# Designing a minibinder against a UPF0122 protein

The target was the UPF0122 protein HMPREF9630_02027 from Peptostreptococcaceae, or possibly one domain of it. The site was mostly helical, taking in the N-terminal region, an acidic stretch around a short loop, and a region toward the C-terminus. All structures and binding effects here were computed, and none were measured.

Target sequence: MEIKKILEINELLDIYGDLLTVKQRQVMNLYYEEDLSLGEISEELNVSRQAVYDTAKKSEQLLYSYEKSLGVRNTGLKNKNFKEKLIAYLISFEDKYSNSLTQDELIDIKKITEFCKESLI

Starting 91-residue binder: SLIGKALGKQHKAALEVLRLAKENNMTEDEALAEAAKRFAAVEKEFDKENAPLPPEEQKKNLYAFKKAKIQNYKKISDYAQKLEAQLEVLQ

A model of the two together, with the target as the first chain:
Amino acid sequence: MEIKKILEINELLDIYGDLLTVKQRQVMNLYYEEDLSLGEISEELNVSRQAVYDTAKKSEQLLYSYEKSLGVRNTGLKNKNFKEKLIAYLISFEDKYSNSLTQDELIDIKKITEFCKESLI
Amino acid sequence: SLIGKALGKQHKAALEVLRLAKENNMTEDEALAEAAKRFAAVEKEFDKENAPLPPEEQKKNLYAFKKAKIQNYKKISDYAQKLEAQLEVLQ
Repeated sequence: MEIKKILEINELLDIYGDLLTVKQRQVMNLYYEEDLSLGEISEELNVSRQAVYDTAKKSEQLLYSYEKSLGVRNTGLKNKNFKEKLIAYLISFEDKYSNSLTQDELIDIKKITEFCKESLI
Repeated sequence: SLIGKALGKQHKAALEVLRLAKENNMTEDEALAEAAKRFAAVEKEFDKENAPLPPEEQKKNLYAFKKAKIQNYKKISDYAQKLEAQLEVLQ
């Protein structure tokens, strides 16, 4: 797994966790955020290890199903990449052409760059 | 405190991974692997120091330590993805 899957599931929980039942969210938080074993979760919640496993497996399937249907995580990743590339292009443009730009043009490019850095994308 | 010191060492390890990732143009997989090695060393020391404490305090410290570790991995993953995007523009 390992860490990339853990990070992926935690992101899906941030996006879709409210669509899970309270029990499902509890199990997933204990397993993926707090790194408890199935046995430790079983003791904490006073349910069988099989019930914990089944709940976790079902919850993962639901999260991936939500992402397959809605694509919120994938869209967010694409937007973040676009934002970082746009910022890099603006900085590169400023570096290449700063001697050719008027003071007002340079100010405008810096304003656009800062606007992109502050965006919620 | 024990947990405060352990969290500080973990964060310092994460910052070193970020520095190495930039310096060596690490991929996300490379950065996460380096982080795993460094966090394991910090965790070994933390486990030794946490072991003699009362059970309730041990659990509280362990929860905080593991939660912060996931947050540090996320920061490293995000930074590596940012570096990859920047390199694509500059190439």

Each design was compared with the parent, meaning the best design up to that point. Residues belong to the binder unless labeled as the target's.

## Helix 2 and the later turns of helix 3

Design 1 changed Glu28 to Arg in helix 2 and Ala85 to Ser in helix 3, and computed binding went down. Both original residues only grazed the target. Arg28 now rested against target Lys4 and Ser85 hydrogen-bonded to target Asn81, but Asp78 lost its salt bridge to target Lys80. Neither mutation could be blamed individually.

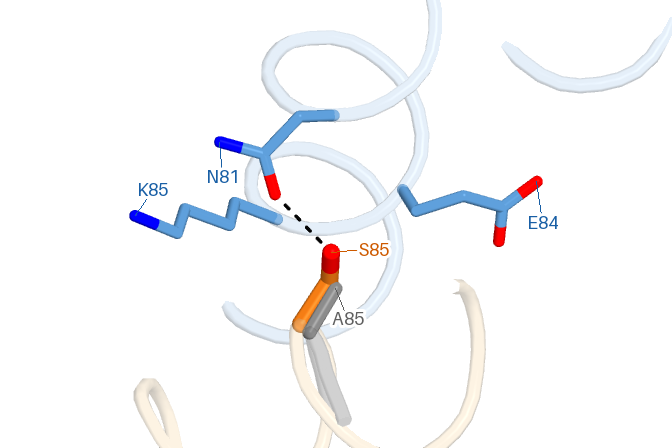
Ala85 to Ser, with the old side chain in gray, the new one in orange, and target Asn81, Glu84 and Lys85 in blue. Here and below, any dashes link polar atoms that lie close in one sampled model; the text follows the consensus of the predictions, so the two can differ.

Design 2, Asp29 to Tyr with Lys82 to Asn, was predicted to be highly damaging. Asp29 had paired with target Lys4, and Lys82 had lain against target Glu84. Removing these complementary charges may have mattered, but the variant could not be placed reliably on the target.

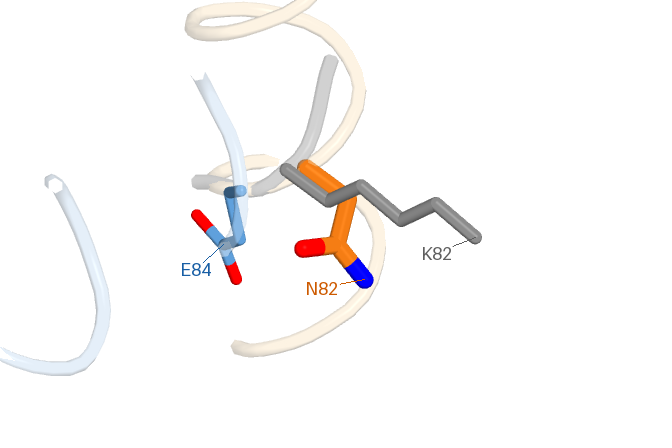
Lys82 to Asn beside target Glu84.

In design 3, Lys69 to Arg and Asp78 to Ala were together predicted to stabilize the complex. Lys69 had lacked a steady partner, whereas Arg69 formed a salt bridge with target Asp35. Ala78 gave up the bridge to target Lys80 but also removed a negative charge near target Glu11. Elsewhere, Leu32 reached target Leu7, and Lys74 hydrogen-bonded to target Asn10. The new contacts, reduced repulsion or both could explain the gain. Both mutations were carried forward.

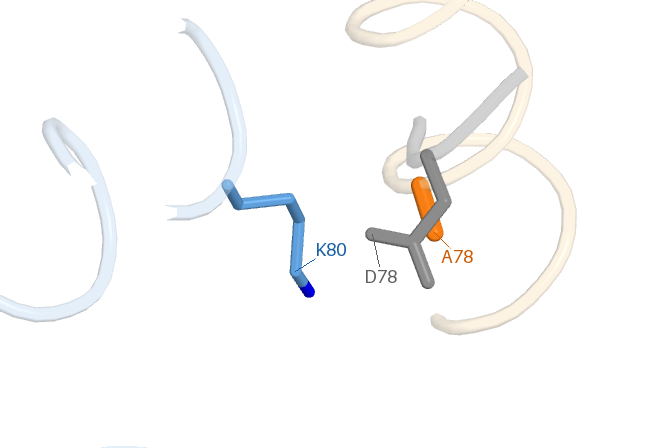
Asp78 to Ala beside target Lys80.

## Helix 3 and the target's acidic loop

Design 4 changed Lys66 to Phe, and computed binding fell sharply. In the parent, Lys66 lay along target Asp35 and formed a salt bridge with target Glu40. No dependable arrangement emerged for the variant, plausibly because an aromatic ring could not replace that charge pairing.

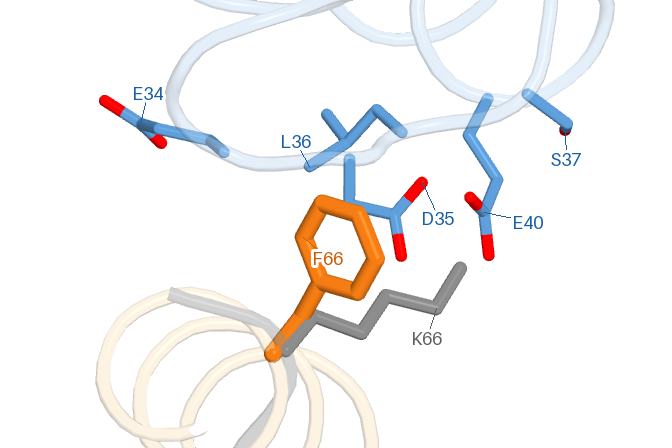
Lys66 to Phe, overlaid on the parent's pose, near target Asp35 and Glu40.

Design 5 combined Lys59 to Tyr with Lys66 to Tyr and was predicted to destabilize the complex severely. The lysines had bridged to target Glu44 and Glu40, respectively. Tyrosine can donate a hydrogen bond but lacks a positive charge, a likely drawback here, although the variant's position remained uncertain.

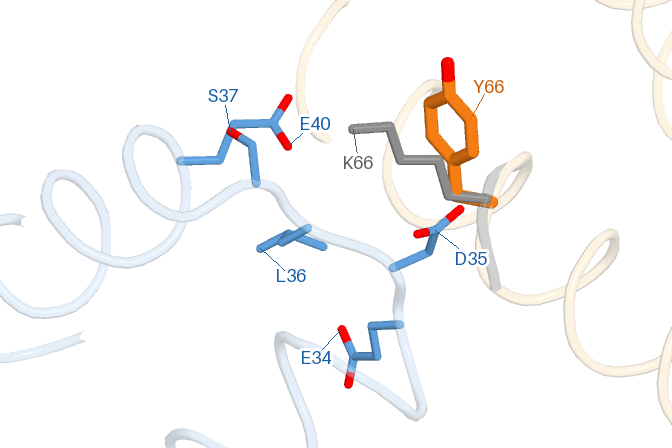
Lys66 to Tyr, overlaid on the parent's pose, near target Asp35 and Glu40.

With Lys66 to Leu and Ser77 to Phe in design 6, computed binding dropped steeply, and no trustworthy complex emerged. Leucine could not pair with target Glu40, while phenylalanine added bulk where Ser77 had just brushed target Leu7. The result fit a need for charge at position 66, though crowding could also have contributed.

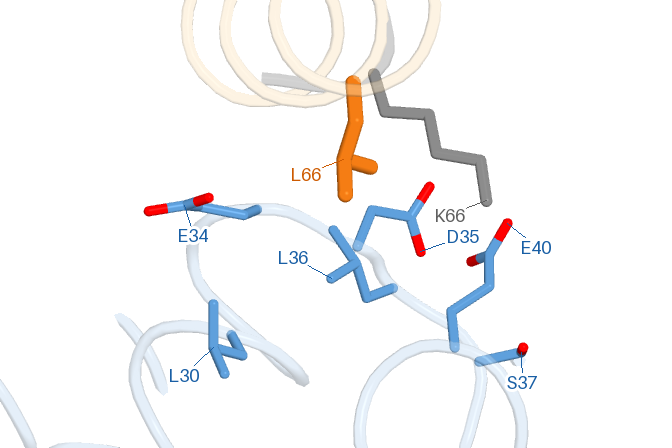
Lys66 to Leu, overlaid on the parent's pose, near target Asp35, Leu36 and Glu40.

Design 7, Arg69 to Glu with Ile70 to Val, was predicted to be very damaging. Both parent residues had met target Asp35, Arg69 through a salt bridge and Ile70 through packing. The variant's geometry was unresolved, but glutamate would be expected to repel that aspartate, and the shorter valine may have loosened the fit.

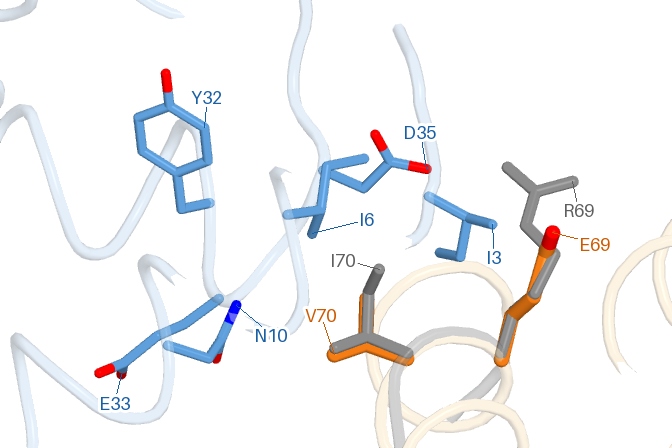
Arg69 to Glu and Ile70 to Val, overlaid on the parent's pose, near target Tyr32, Glu33 and Asp35.

## The target's N-terminal helix

Design 8 changed Leu32 to Lys and Arg69 to Lys, and computed binding went far down, leaving no reliable placement. Leu32 had nestled against target Ile3, Lys4 and Leu7, while Arg69 had paired with target Asp35. A lysine beside hydrophobic residues and another positive charge seemed a poor match, but its effect could not be separated from the reversion at position 69.

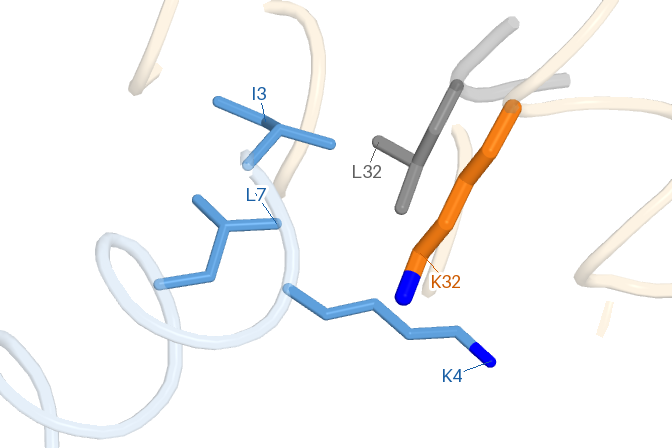
Leu32 to Lys beside target Ile3, Lys4 and Leu7.

Lys59 to Leu and Tyr73 to Leu, in design 9, were predicted to destabilize the complex greatly. Lys59 had paired with target Glu44, and the Tyr73 ring had covered target Ile3 and Leu7. Losing either the charge or the ring could have been responsible, and the model was too uncertain to show new contacts.

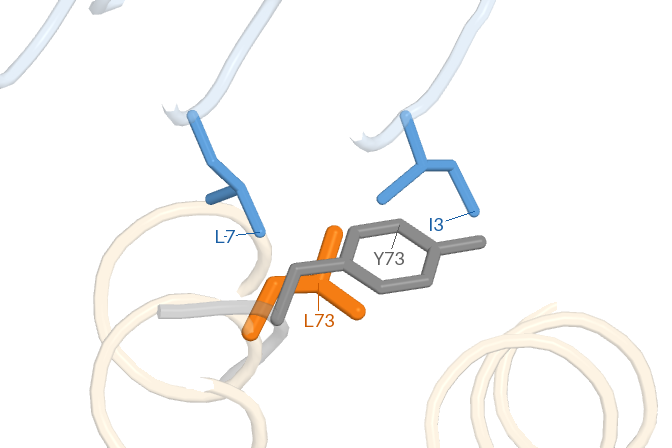
Tyr73 to Leu beside target Ile3 and Leu7.

## Along helix 3, and a position in helix 2

Design 10 changed Val89 to Gln, near the binder's C-terminus, and computed binding went down. Both side chains touched target Lys85, Ala88 and Tyr89, so the contacts alone did not explain the loss. A compact, nonpolar valine may have suited that surface better than a flexible amide.

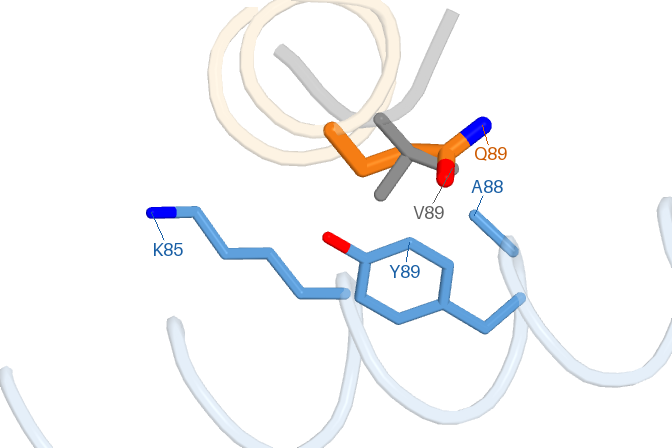
Val89 to Gln beside target Lys85, Ala88 and Tyr89.

Design 11 changed Lys66 to Arg and was predicted to be advantageous. Arginine kept the packing against target Asp35 and the salt bridge to target Glu40. No new partner accounted for the gain, but the broad guanidinium group may have offered better pairing geometry. Arg66 joined Arg69 and Ala78 in the parent.

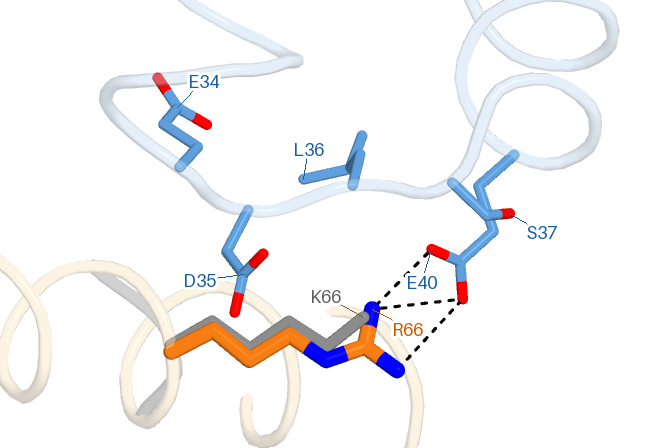
Lys66 to Arg beside target Asp35 and Glu40.

Arg38 to Lys, in design 12, left computed binding essentially unchanged. This helix 2 position made no lasting target contact with either side chain, and the charge was conserved. The parent kept Arg38.

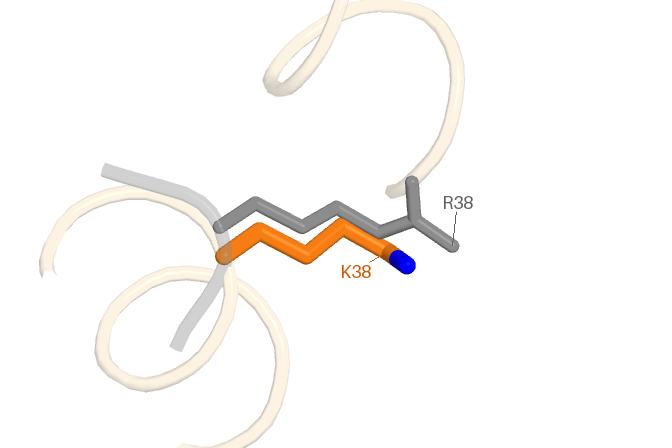
Arg38 to Lys, with no target residue near enough to be drawn.

Design 13 paired Tyr63 to Leu with Ala85 to Ser and was predicted to destabilize the complex. Leu63 still touched target Leu36, and Ser85 turned a glancing contact into packing against target Asn81 and Glu84, with a hydrogen bond to the former. Perhaps leucine covered less surface, or serine supported the helix less well than alanine. As in design 1, the serine's own effect was not isolated.

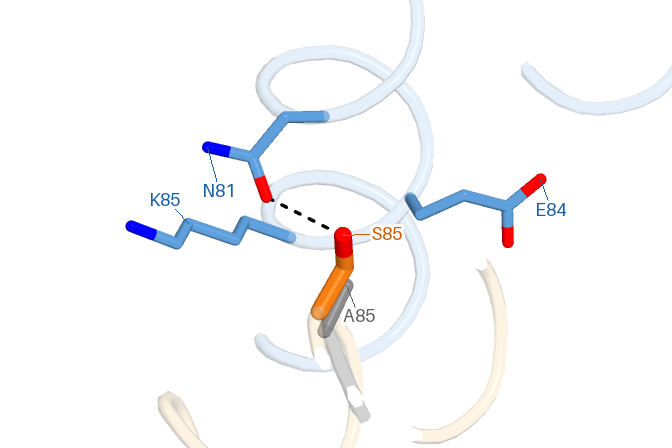
Ala85 to Ser beside target Asn81, Glu84 and Lys85.

## Helices 2 and 3 against the target's terminal helices

Design 14 changed Tyr73 to Val, and computed binding fell sharply. Valine still reached target Ile3 and Leu7, but its neighbors shifted. Lys74 and Ser77 settled against target Leu7 and Ile70 against target Glu33, while Leu32 lost target Ile3 and Lys74 lost its hydrogen bond to target Asn10. This suggested that the larger ring had helped hold the surrounding interface in position.

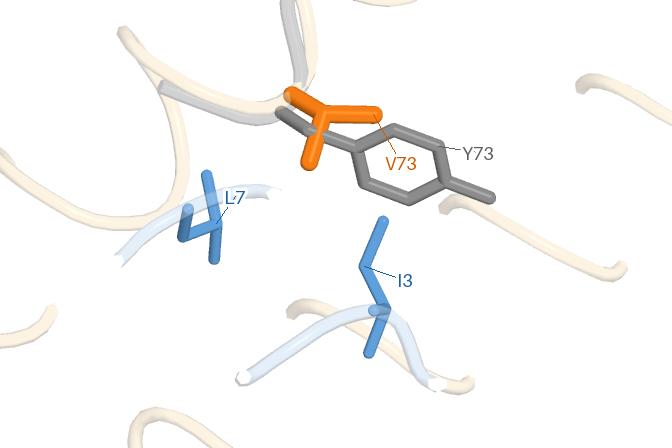
Tyr73 to Val beside target Ile3 and Leu7.

In design 15, Ala78 to Val and Ala85 to Gly were predicted to be damaging. Ala78 had skimmed target Lys80, whereas valine had no steady partner. Ala85 had brushed target Asn81, Glu84 and Lys85, and glycine retained only the last. Both replacements favor helices less than alanine does, which may have mattered more than these faint contacts.

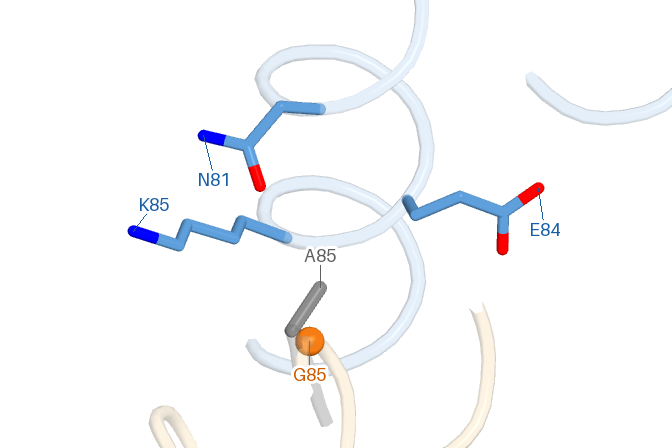
Ala85 to Gly beside target Asn81, Glu84 and Lys85.

Design 16, Asp29 to Glu, was predicted to be tolerated, with little change. The salt bridge to target Lys4 disappeared without a steady replacement, suggesting that it was dispensable, at least while the negative charge remained. The mutation was not carried forward.

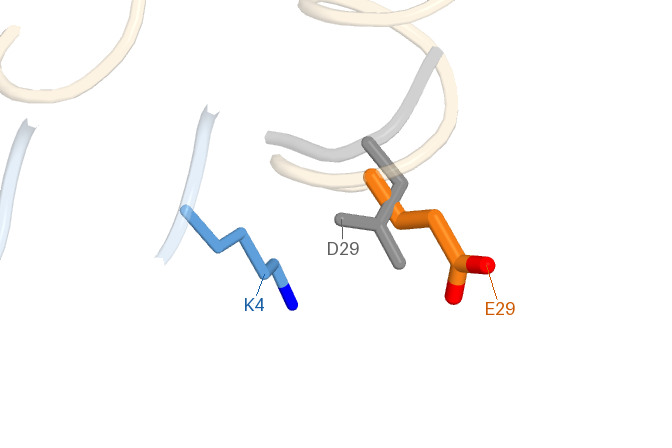
Asp29 to Glu beside target Lys4.

Ile70 to Trp, in design 17, was predicted to destabilize the complex strongly. Isoleucine had rested on target Asp35, but tryptophan lay against target Ile3, Ile6 and Leu7 instead. Arg66 gained a hydrogen bond to the backbone of target Asp35, while Lys74 lost both its hydrogen bond and its packing with target Asn10. The bulky indole probably disturbed the fit despite finding hydrophobic partners.

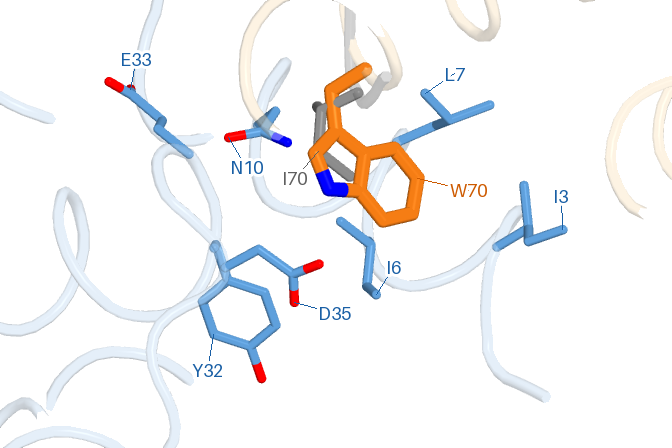
Ile70 to Trp among target Ile3, Ile6, Leu7, Asn10 and Asp35.

Design 18 changed Leu32 to Tyr, and computed binding stayed about level. The ring met target Ile3, Lys4 and Leu7 just as leucine had, suggesting room for a larger side chain. The parent was retained.

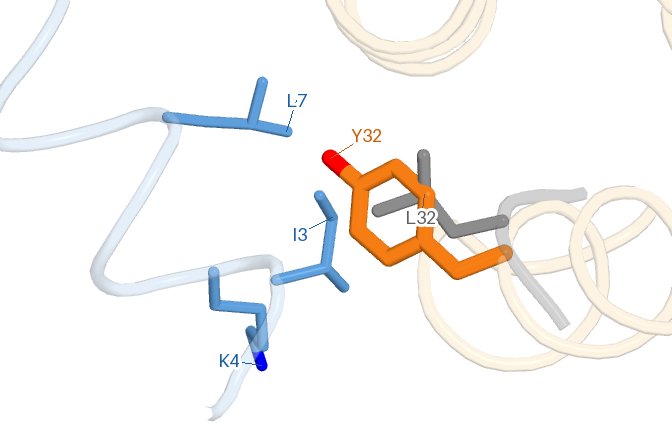
Leu32 to Tyr beside target Ile3, Lys4 and Leu7.

Design 19, Leu32 to Phe, was predicted to be tolerated, with no clear gain, and was not kept. The partners remained target Ile3, Lys4 and Leu7. Leucine apparently covered this patch as usefully as either aromatic residue.

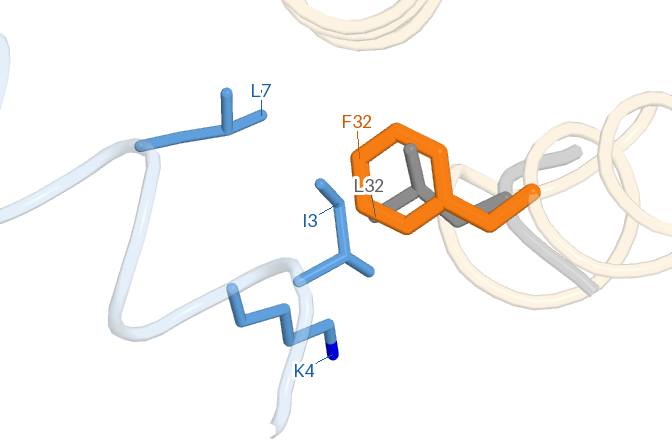
Leu32 to Phe beside target Ile3, Lys4 and Leu7.

## The whole interface

The best overall was design 11, carrying Lys66 to Arg, Lys69 to Arg and Asp78 to Ala. Its computed binding was far better than the starting binder's, and its interface was predicted with confidence.

Final sequence: SLIGKALGKQHKAALEVLRLAKENNMTEDEALAEAAKRFAAVEKEFDKENAPLPPEEQKKNLYAFRKARIQNYKKISAYAQKLEAQLEVLQ

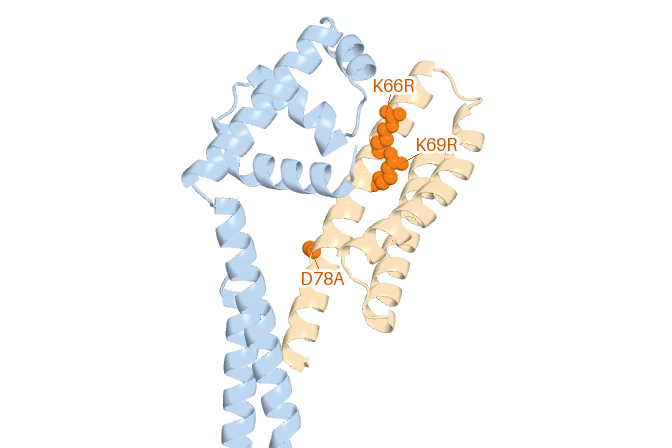
The final complex, with the target in pale blue, the binder in pale orange, and the side chains that differ from the start as orange spheres.

The predictions favored positive charges along helix 3 facing the target's acidic stretch: Lys59, Arg66 and Arg69 opposite target Glu44, Glu40 and Asp35, respectively. The evidence was clearest at position 66, where arginine outdid lysine and every design with an uncharged replacement fared much worse. Positions 59, 69 and 78 were only changed alongside others, so their individual roles were less certain.

Over target Ile3 and Leu7, the predictions favored Tyr73 and a leucine or aromatic residue at position 32. Nearby, they preferred isoleucine to tryptophan at position 70, with Lys74 hydrogen-bonded to target Asn10. Toward the binder's C-terminus, they favored Val89 over glutamine and designs with alanine at positions 78 and 85, while Lys82 and Glu88 met target Glu84 and Lys85.

They argued against removing or reversing the positive charges facing the acidic stretch, shrinking Tyr73, crowding position 70 and, more tentatively, placing a positive charge at position 32. An added hydrogen bond or hydrophobic contact did not by itself ensure better predicted binding.